# Designing a minibinder against sirohydrochlorin chelatase

Our target is sirohydrochlorin chelatase from Larsenimonas, possibly just one domain of it.

Target sequence: MKTAYVLMAHGSPDTQWQQPFQELEAHLKQRAEARVEMAYMELCDPLLEDTIANLDKEGFERIDILPLFFAVGRHLRKDVPAQIEAMSERHPGLSIQLMPPVGQHPAFTDALIRIIEEGIGGQNVD

Starting minibinder: SALVRRLERNIARAEREIERLLRRGRPEDEPRLSIALDALMVAAVLRDEVRRELRARGGGEDDEDQ

Backbone model:
């Protein structure tokens, strides 16, 4: 099954806020064997809906959307599920799946612990 | 590394914005605070991962500052 992964952020009209996400996208594209795209809910390109439509045209059959959110907010509980439902209706040949936000993944917790341990006393806490 | 330096600038920018928004404490700033927190998260995690990758390769890039 031809699968793409879409990293999703809120979006901002101020382009400086896009920079960390653009760096992540570039880094992942160097490492990942799978198709990875960055998309935004609003206010800057590329928009999620446009990214989904392009991947559909390229023959992808499944799209997993990973929200790059620290915490679950009101948008993730209401707005994003409604948007995904509408896109699924518009693209009946696609399986569109919303993954839990990155802040809830156990691997994120491990990375956070590693960062804290390095900051407190280098790589070893006495 | 140029990438690490760019990410450090992104981190500092996010930290300043978060501090400014929290000092104001206005409810309408919630979306801006959320954007800055998410950007801080991504930049910090990526910066540390890239630094780990560079140290695994031999660690010679730290002396190219300036």
């Amino acid at each position: 099954m031809k699968t793409a992964y879409v990293l999703m952020a809120h979006g901002s009209p101020d382009t400086q806020w896009q920079q960390p996400f653009q760096e992540l996208e570039a880094h992942l594209k160097q490492r990942a064997e799978a198709r990875v795209e960055m998309a935004y809910m609003e206010l800057c390109d590329p928009l999620l809906e446009d990214t989904i439509a392009n991947l559909d045209k390229e023959g992808f059959e499944r799209i997993d959307i990973l929200p790059l959110f620290f915490a679950v907010g009101r948008h993730l509980r209401k707005d994003v599920p409604a948007q995904i439902e509408a896109m699924s209706e518009r693209h009946p040949g696609l399986s569109i799946q919303l993954m839990p936000p990155v802040g809830q993944h156990p691997a994120f917790t491990d990375a956070l612990i590693r960062i804290i341990e390095e900051g407190i006393g280098g790589q070893n806490v006495d | 590394s140029a990438l690490v330096r760019r990410l450090e600038r992104n981190i500092a920018r996010a930290e300043r914005e978060i501090e400014r928004l929290l000092r104001r404490g206005r409810p309408e700033d919630e979306p801006r605070l959320s954007i800055a927190l998410d950007a801080l998260m991504v930049a910090a995690v990526l910066r540390d991962e890239v630094r780990r990758e560079l140290r695994a390769r031999g660690g010679g890039e730290d002396d190219e500052d300036q």

Every structure and every effect on binding here comes from computation, so take them as plausible estimates that nobody has measured.

## Around target Trp17 and the nearby loops

We begin with Arg13 to Gln and Ala39 to Tyr, and the binder bearing them is predicted to underperform the parent sequence, meaning our best so far. In the parent, Arg13 hydrogen-bonds to target Gln16 and Ala39 rests against target Trp17. The variant cannot be placed reliably on the target. Tyrosine may be too bulky here, though either mutation could be responsible, and we keep neither.

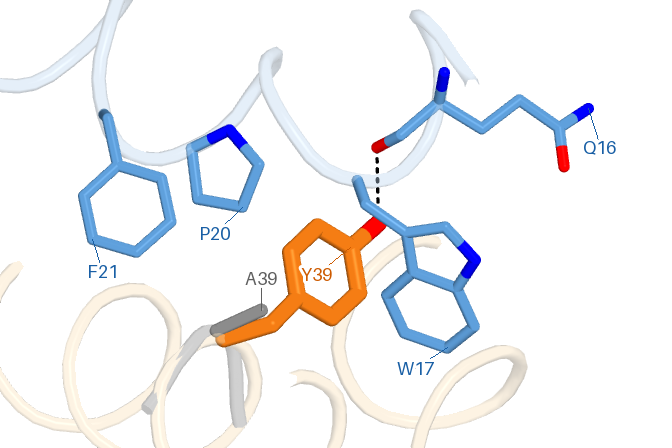
Ala39 to Tyr near target Gln16, Trp17, Pro20 and Phe21, with the old side chain in gray, the new one in orange and target residues in blue. These views use one predicted model apiece and draw its polar contacts as dashes; some don't hold up in repeat predictions, and the text doesn't count them.

Swapped into the parent, Asn10 to Gln and Pro31 to Tyr boost predicted binding. On the binder's first helix, the longer Gln10 keeps the contact with target Pro20 and also reaches Gln19. On the second helix, Pro31 had no consistent partner, whereas Tyr31 lies against target His10 and Leu43 and hydrogen-bonds to the backbone of Gly11. Binder Arg13 also picks up a hydrogen bond to target Gln19. The broader contact plausibly helps, and both mutations enter the parent.

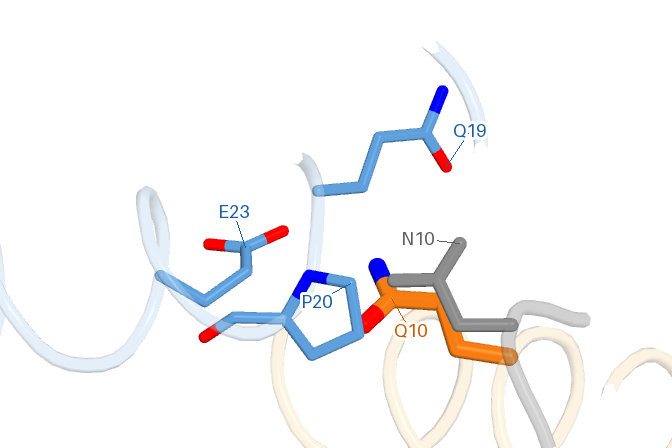
Asn10 to Gln beside target Gln19, Pro20 and Glu23.

Now take Ala36 to Leu with Arg55 to His: this variant is expected to bind far more weakly than the parent. Ala36 sits against target Trp17, and Arg55 forms a salt bridge with target Glu118. No convincing complex emerges after the change. Leucine may crowd the tryptophan, while the shorter, mostly neutral histidine is a poor stand-in for arginine.

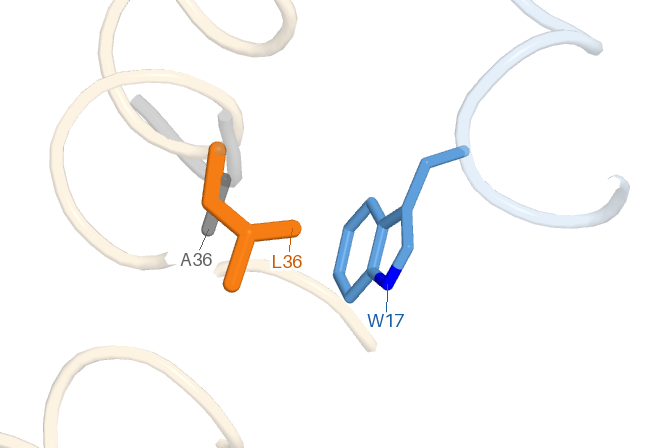
Ala36 to Leu beside target Trp17, with the variant overlaid on the parent's pose.

The binder bearing Tyr31 to Pro and Ser34 to Asp performs about like the parent in the prediction. Restoring proline gives up the contacts with target His10, Gly11 and Leu43, while Asp34 only grazes His10, where serine had no regular partner. These contacts don't explain the tie, which warns us against giving Tyr31 all the credit for the earlier gain. The parent stays as it is.

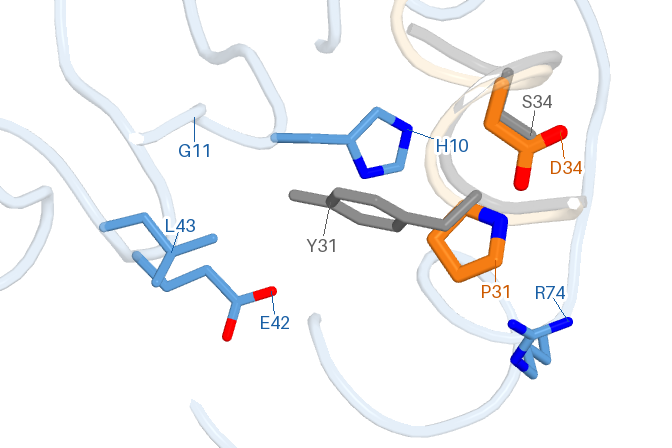
Tyr31 to Pro and Ser34 to Asp near target His10, Gly11, Glu42, Leu43 and Arg74.

## The second helix, from target Trp17 to Arg31

Introduced together, Ala39 to Ser, Arg51 to Lys and Glu53 to Ala severely impair predicted binding. In the parent, Ala39 touches target Trp17, Arg51 pairs with target Glu118, and Glu53 makes a hydrogen bond to target His27 and a salt bridge to Arg31. The variant's position is uncertain. Lysine keeps the positive charge, but alanine cannot replace Glu53's polar bonds, and serine brings a hydroxyl to a nonpolar contact.

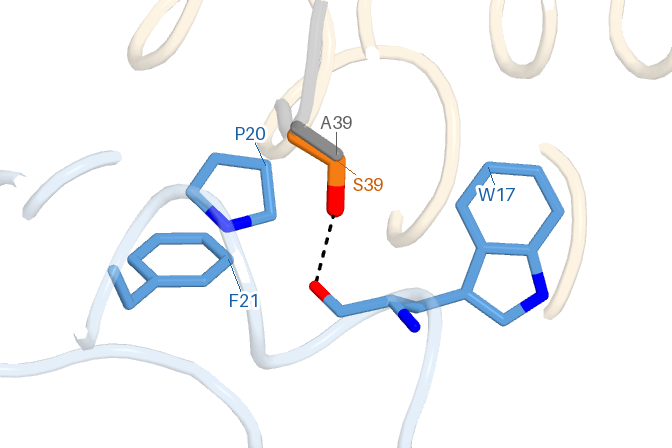
Ala39 to Ser beside target Trp17, Pro20 and Phe21.

With Ala36 to Met, Glu49 to Asn and Glu53 to Val, the modelled binding is much weaker than the parent's. Both glutamates had formed salt bridges with target Arg31, and neither replacement carries a charge. Methionine, like leucine before it, needs more room than alanine beside target Trp17. Either could explain why no dependable pose is found.

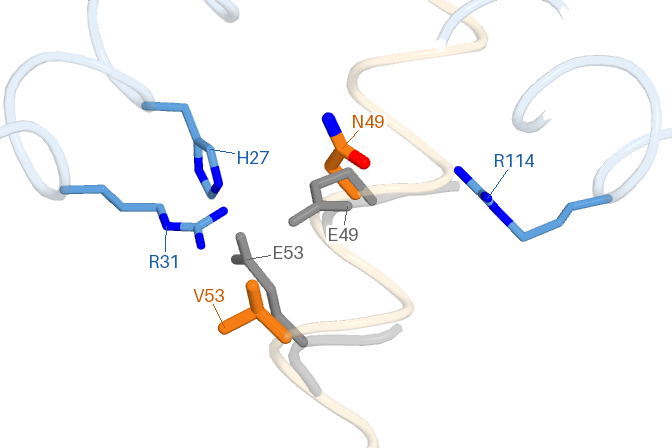
Glu53 to Val and Glu49 to Asn near target His27, Arg31 and Arg114, overlaid on the parent's pose.

A design carrying Ala39 to Glu and Arg47 to Phe is computed to fall far below the parent, with no clear binding mode. Arg47 only brushed target Ile115, whereas Ala39 lay against target Trp17. Tyrosine, serine and glutamate at binder position 39 have now all appeared in weaker designs. That suggests a need for something both small and nonpolar, although each came with other mutations.

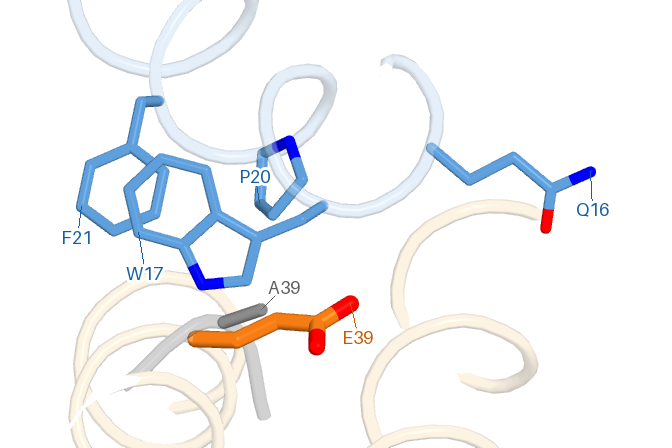
Ala39 to Glu among target Gln16, Trp17, Pro20 and Phe21.

## Target Gln16, Trp17 and the surface around Phe70

Putting Arg13 to Phe and Ala44 to Val into the parent strengthens predicted binding. Arg13 had hydrogen-bonded to target Gln16 and Gln19 while lying against Gln16 and Trp17. Phenylalanine gives up the hydrogen bonds and keeps the packing, so an aromatic face may suit this spot better than a flexible, charged side chain. Val44, like the alanine, only skims target Ile115. We cannot separate their effects, and both carry forward.

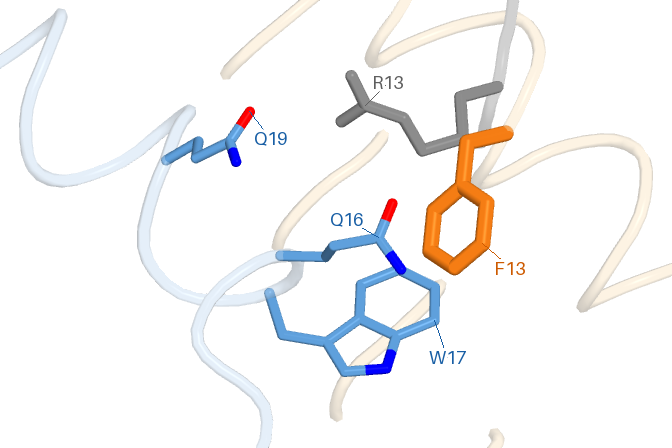
Arg13 to Phe beside target Gln16, Trp17 and Gln19.

How does Ser34 to Lys with Leu37 to Ala compare? It is expected to bind far more weakly than the parent. Ser34 had only a glancing contact with target His10, as did Leu37 with target Phe70, yet the variant has no trustworthy pose. Such light contacts don't account for so large a loss.

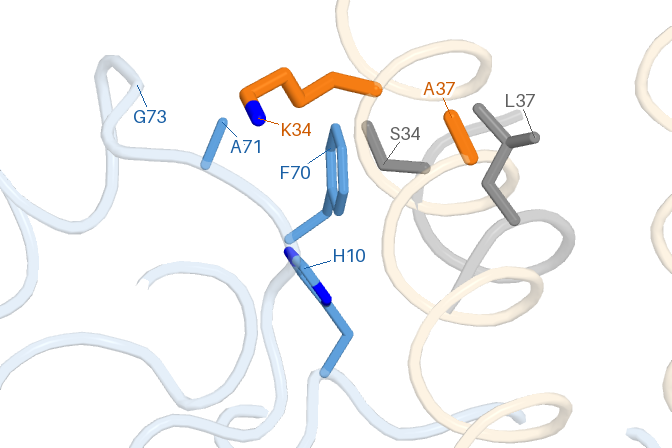
Ser34 to Lys and Leu37 to Ala near target His10, Phe70, Ala71 and Gly73.

The binder bearing Arg32 to Glu, Ser34 to Asp and Val45 to Leu is predicted to outperform the parent. Arg32 had no lasting contact, but Glu32 hydrogen-bonds to target Trp17, whose ring NH is a natural donor for a carboxylate. Leu45 meets target Phe108 as valine did, perhaps filling that hydrophobic space better. Asp34, like serine, hardly reaches target His10. None is tested alone, and all three join the parent.

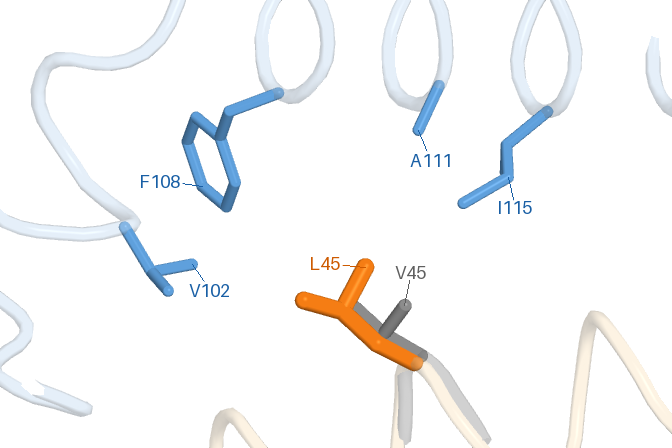
Val45 to Leu near target Val102, Phe108, Ala111 and Ile115.

## The binder's outer face and tail

Swapped in together, Arg9 to Glu, Glu61 to Asp and Asp65 to Pro leave predicted binding about the same. Position 9 is on the binder's first helix and the others are in its tail. None engages the target consistently before or after, which probably explains why even a charge reversal is tolerated. We keep the parent.

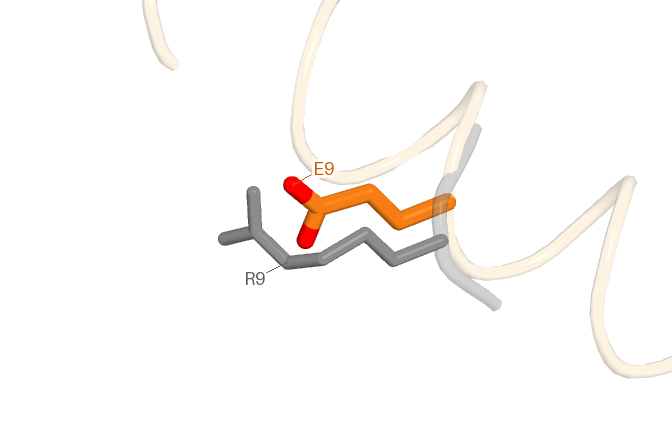
Arg9 to Glu, with no target residue close enough to be drawn.

## The target helix from Trp17 to His27

Set Glu17 to Asp and Ala43 to Phe against the parent, and the variant is predicted to bind much more weakly. Binder Glu17 had lain along target Trp17, and Ala43 against target Pro20. Now the binder finds no convincing seat. Aspartate has less reach, and a phenyl ring may not fit where a methyl group meets the target's helix.

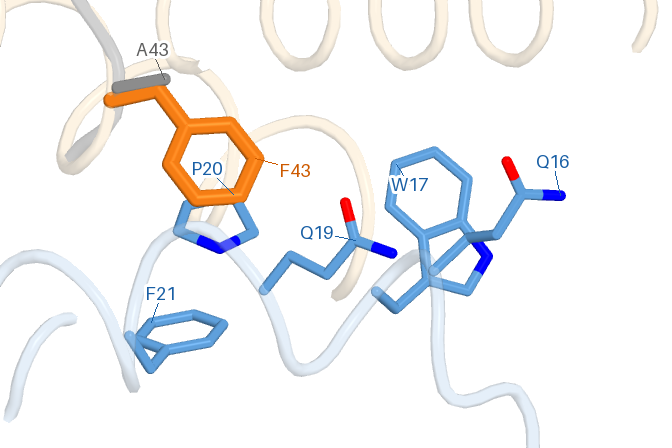
Ala43 to Phe near target Gln16, Trp17, Gln19, Pro20 and Phe21, overlaid on the parent's pose.

The design with Arg6 to Glu, Ala43 to Val and Glu53 to Gln falls well short of the parent in the modelling, with no reliable placement. Arg6 had a salt bridge to target Glu23, so the reversal could turn attraction into repulsion. Gln53 lacks the charge that paired with target Arg31, and even valine may be too large beside target Pro20. Every design replacing Glu53 has fared badly, though always with other mutations.

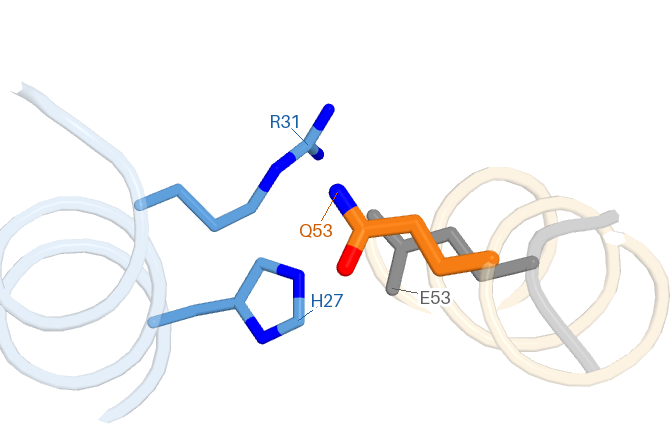
Glu53 to Gln beside target His27 and Arg31, overlaid on the parent's pose.

## The target's loops and hydrophobic patch

Placed in the parent, Tyr31 to Lys and Asp48 to Ala impair predicted binding. By now Tyr31 hydrogen-bonds to target Glu42 as well as contacting His10, Gly11 and Leu43, and lysine trades all this for a salt bridge with Glu42. Ala48 touches target Ile115 as aspartate did. Elsewhere, binder Met41 loses target Phe69, and binder Val42 loses target Leu68. Since an earlier design tolerated proline at 31, this loosened central packing may matter more than the missing ring.

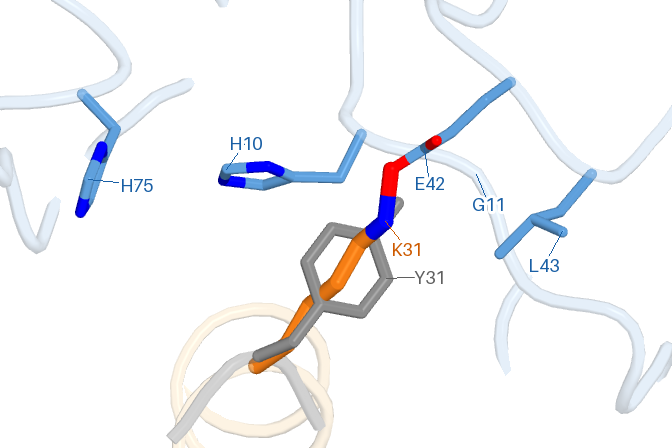
Tyr31 to Lys near target His10, Gly11, Glu42, Leu43 and His75.

For Val42 to Thr with Leu46 to Glu, the expected binding is far weaker than the parent's, and the complex is poorly defined. Val42 had nestled among target Pro20, Phe21, Leu24 and Leu68, and Leu46 against target Glu23, Leu24 and His27. Threonine has much the same shape as valine, but burying its hydroxyl is probably costly. Glu46 would add a negative charge near target Glu23.

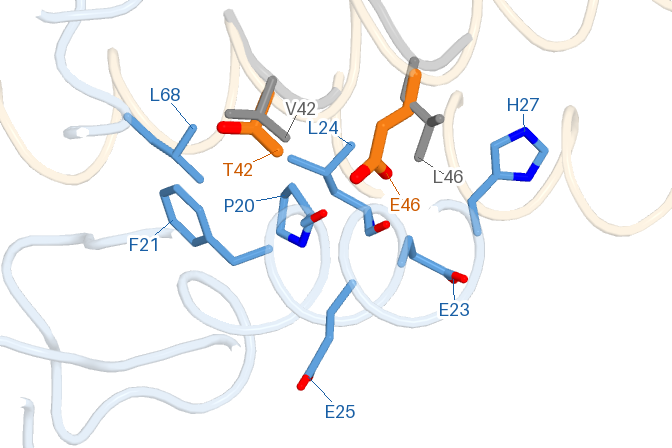
Val42 to Thr and Leu46 to Glu near target Pro20, Phe21, Glu23, Leu24, His27 and Leu68, overlaid on the parent's pose.

The binder bearing Asp38 to Leu and Leu45 to Asp is predicted to do far worse than the parent, with no credible docking position. Asp38 had touched target Phe69 and hydrogen-bonded to His10 and the Phe70 backbone, bonds a leucine side chain cannot make. Asp45 would put a charge against target Phe108, where valine and leucine both sat. The overall composition is unchanged, so what seems to count is where the polar and nonpolar groups go.

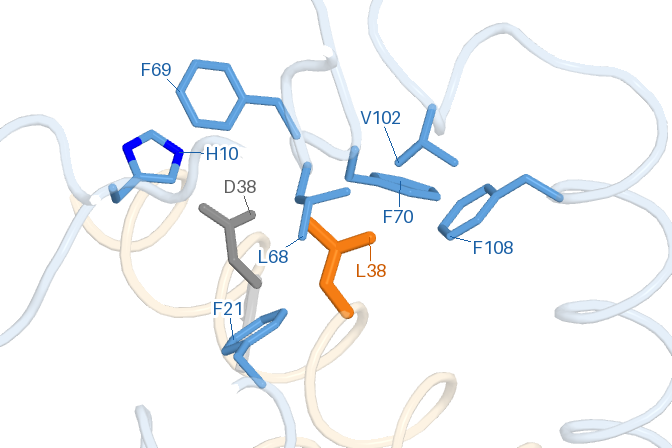
Asp38 to Leu near target His10, Phe21, Leu68, Phe69, Phe70, Val102 and Phe108.

## Binder positions away from the target

Adding Glu15 to Gln, Glu19 to Ala and Gly59 to Leu does not appreciably alter predicted binding. The two first-helix positions and the tail position have no persistent target partner in either version, so there is presumably little to gain or lose. The parent stands.

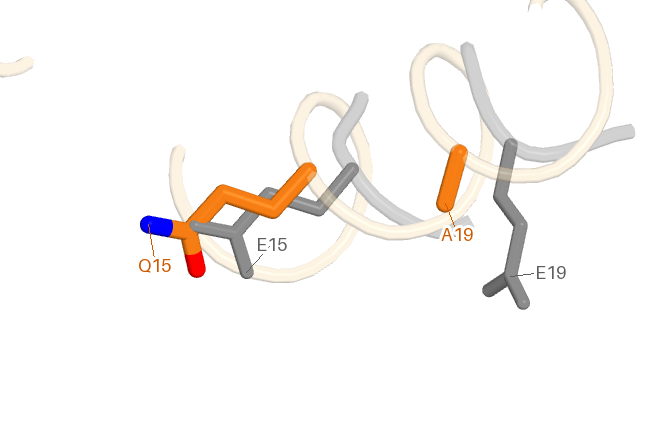
Glu15 to Gln and Glu19 to Ala, with no target residue near enough to be shown.

## The interface as a whole

The best design overall carries Asn10 to Gln, Arg13 to Phe, Pro31 to Tyr, Arg32 to Glu, Ser34 to Asp, Ala44 to Val and Val45 to Leu. It is predicted to bind far better than the starting design, and its interface is modelled with confidence.

Final sequence: SALVRRLERQIAFAEREIERLLRRGRPEDEYELDIALDALMVAVLLRDEVRRELRARGGGEDDEDQ

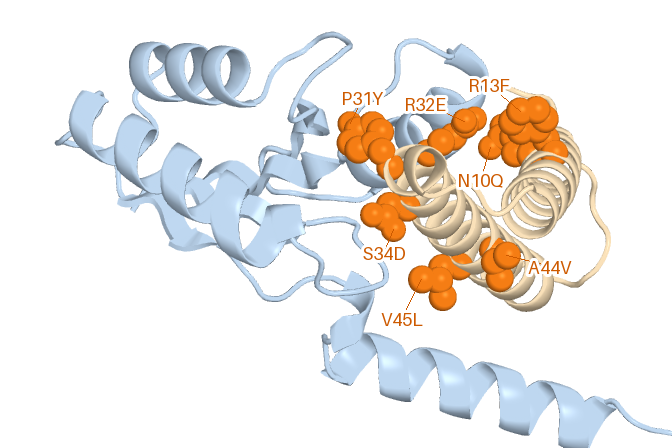
The whole final complex, with the target in pale blue, the binder in pale orange and the side chains that differ from the start as orange spheres.

So what does this target want? The mutations all came in groups, so lessons about single positions are inferences. The predictions favor a hydrophobic strip on the binder's second helix, with Met41, Val42, Leu45 and Leu46 covering the target surface that includes Phe21, Leu24, Leu68, Phe69, Phe70 and Phe108. Beside it, they favor small, nonpolar alanines at binder positions 36, 39 and 43, facing target Trp17 and Pro20. Binder Phe13 and Ile35 also pack around that tryptophan, and Glu32 offers it a hydrogen bond.

Around this center, the predictions favor matched polar partners: binder Asp38 for target His10 and the Phe70 backbone, binder Glu49 and Glu53 for target Arg31, binder Arg6 and Gln10 for target Glu23, and binder Arg55 for target Glu118. Binder Tyr31 fits the target's loops well, though it appears dispensable, and the tested outer-face and tail positions leave room for variation. The predictions argue against enlarging those alanines, putting polar groups into the hydrophobic strip, and removing or reversing the paired charges.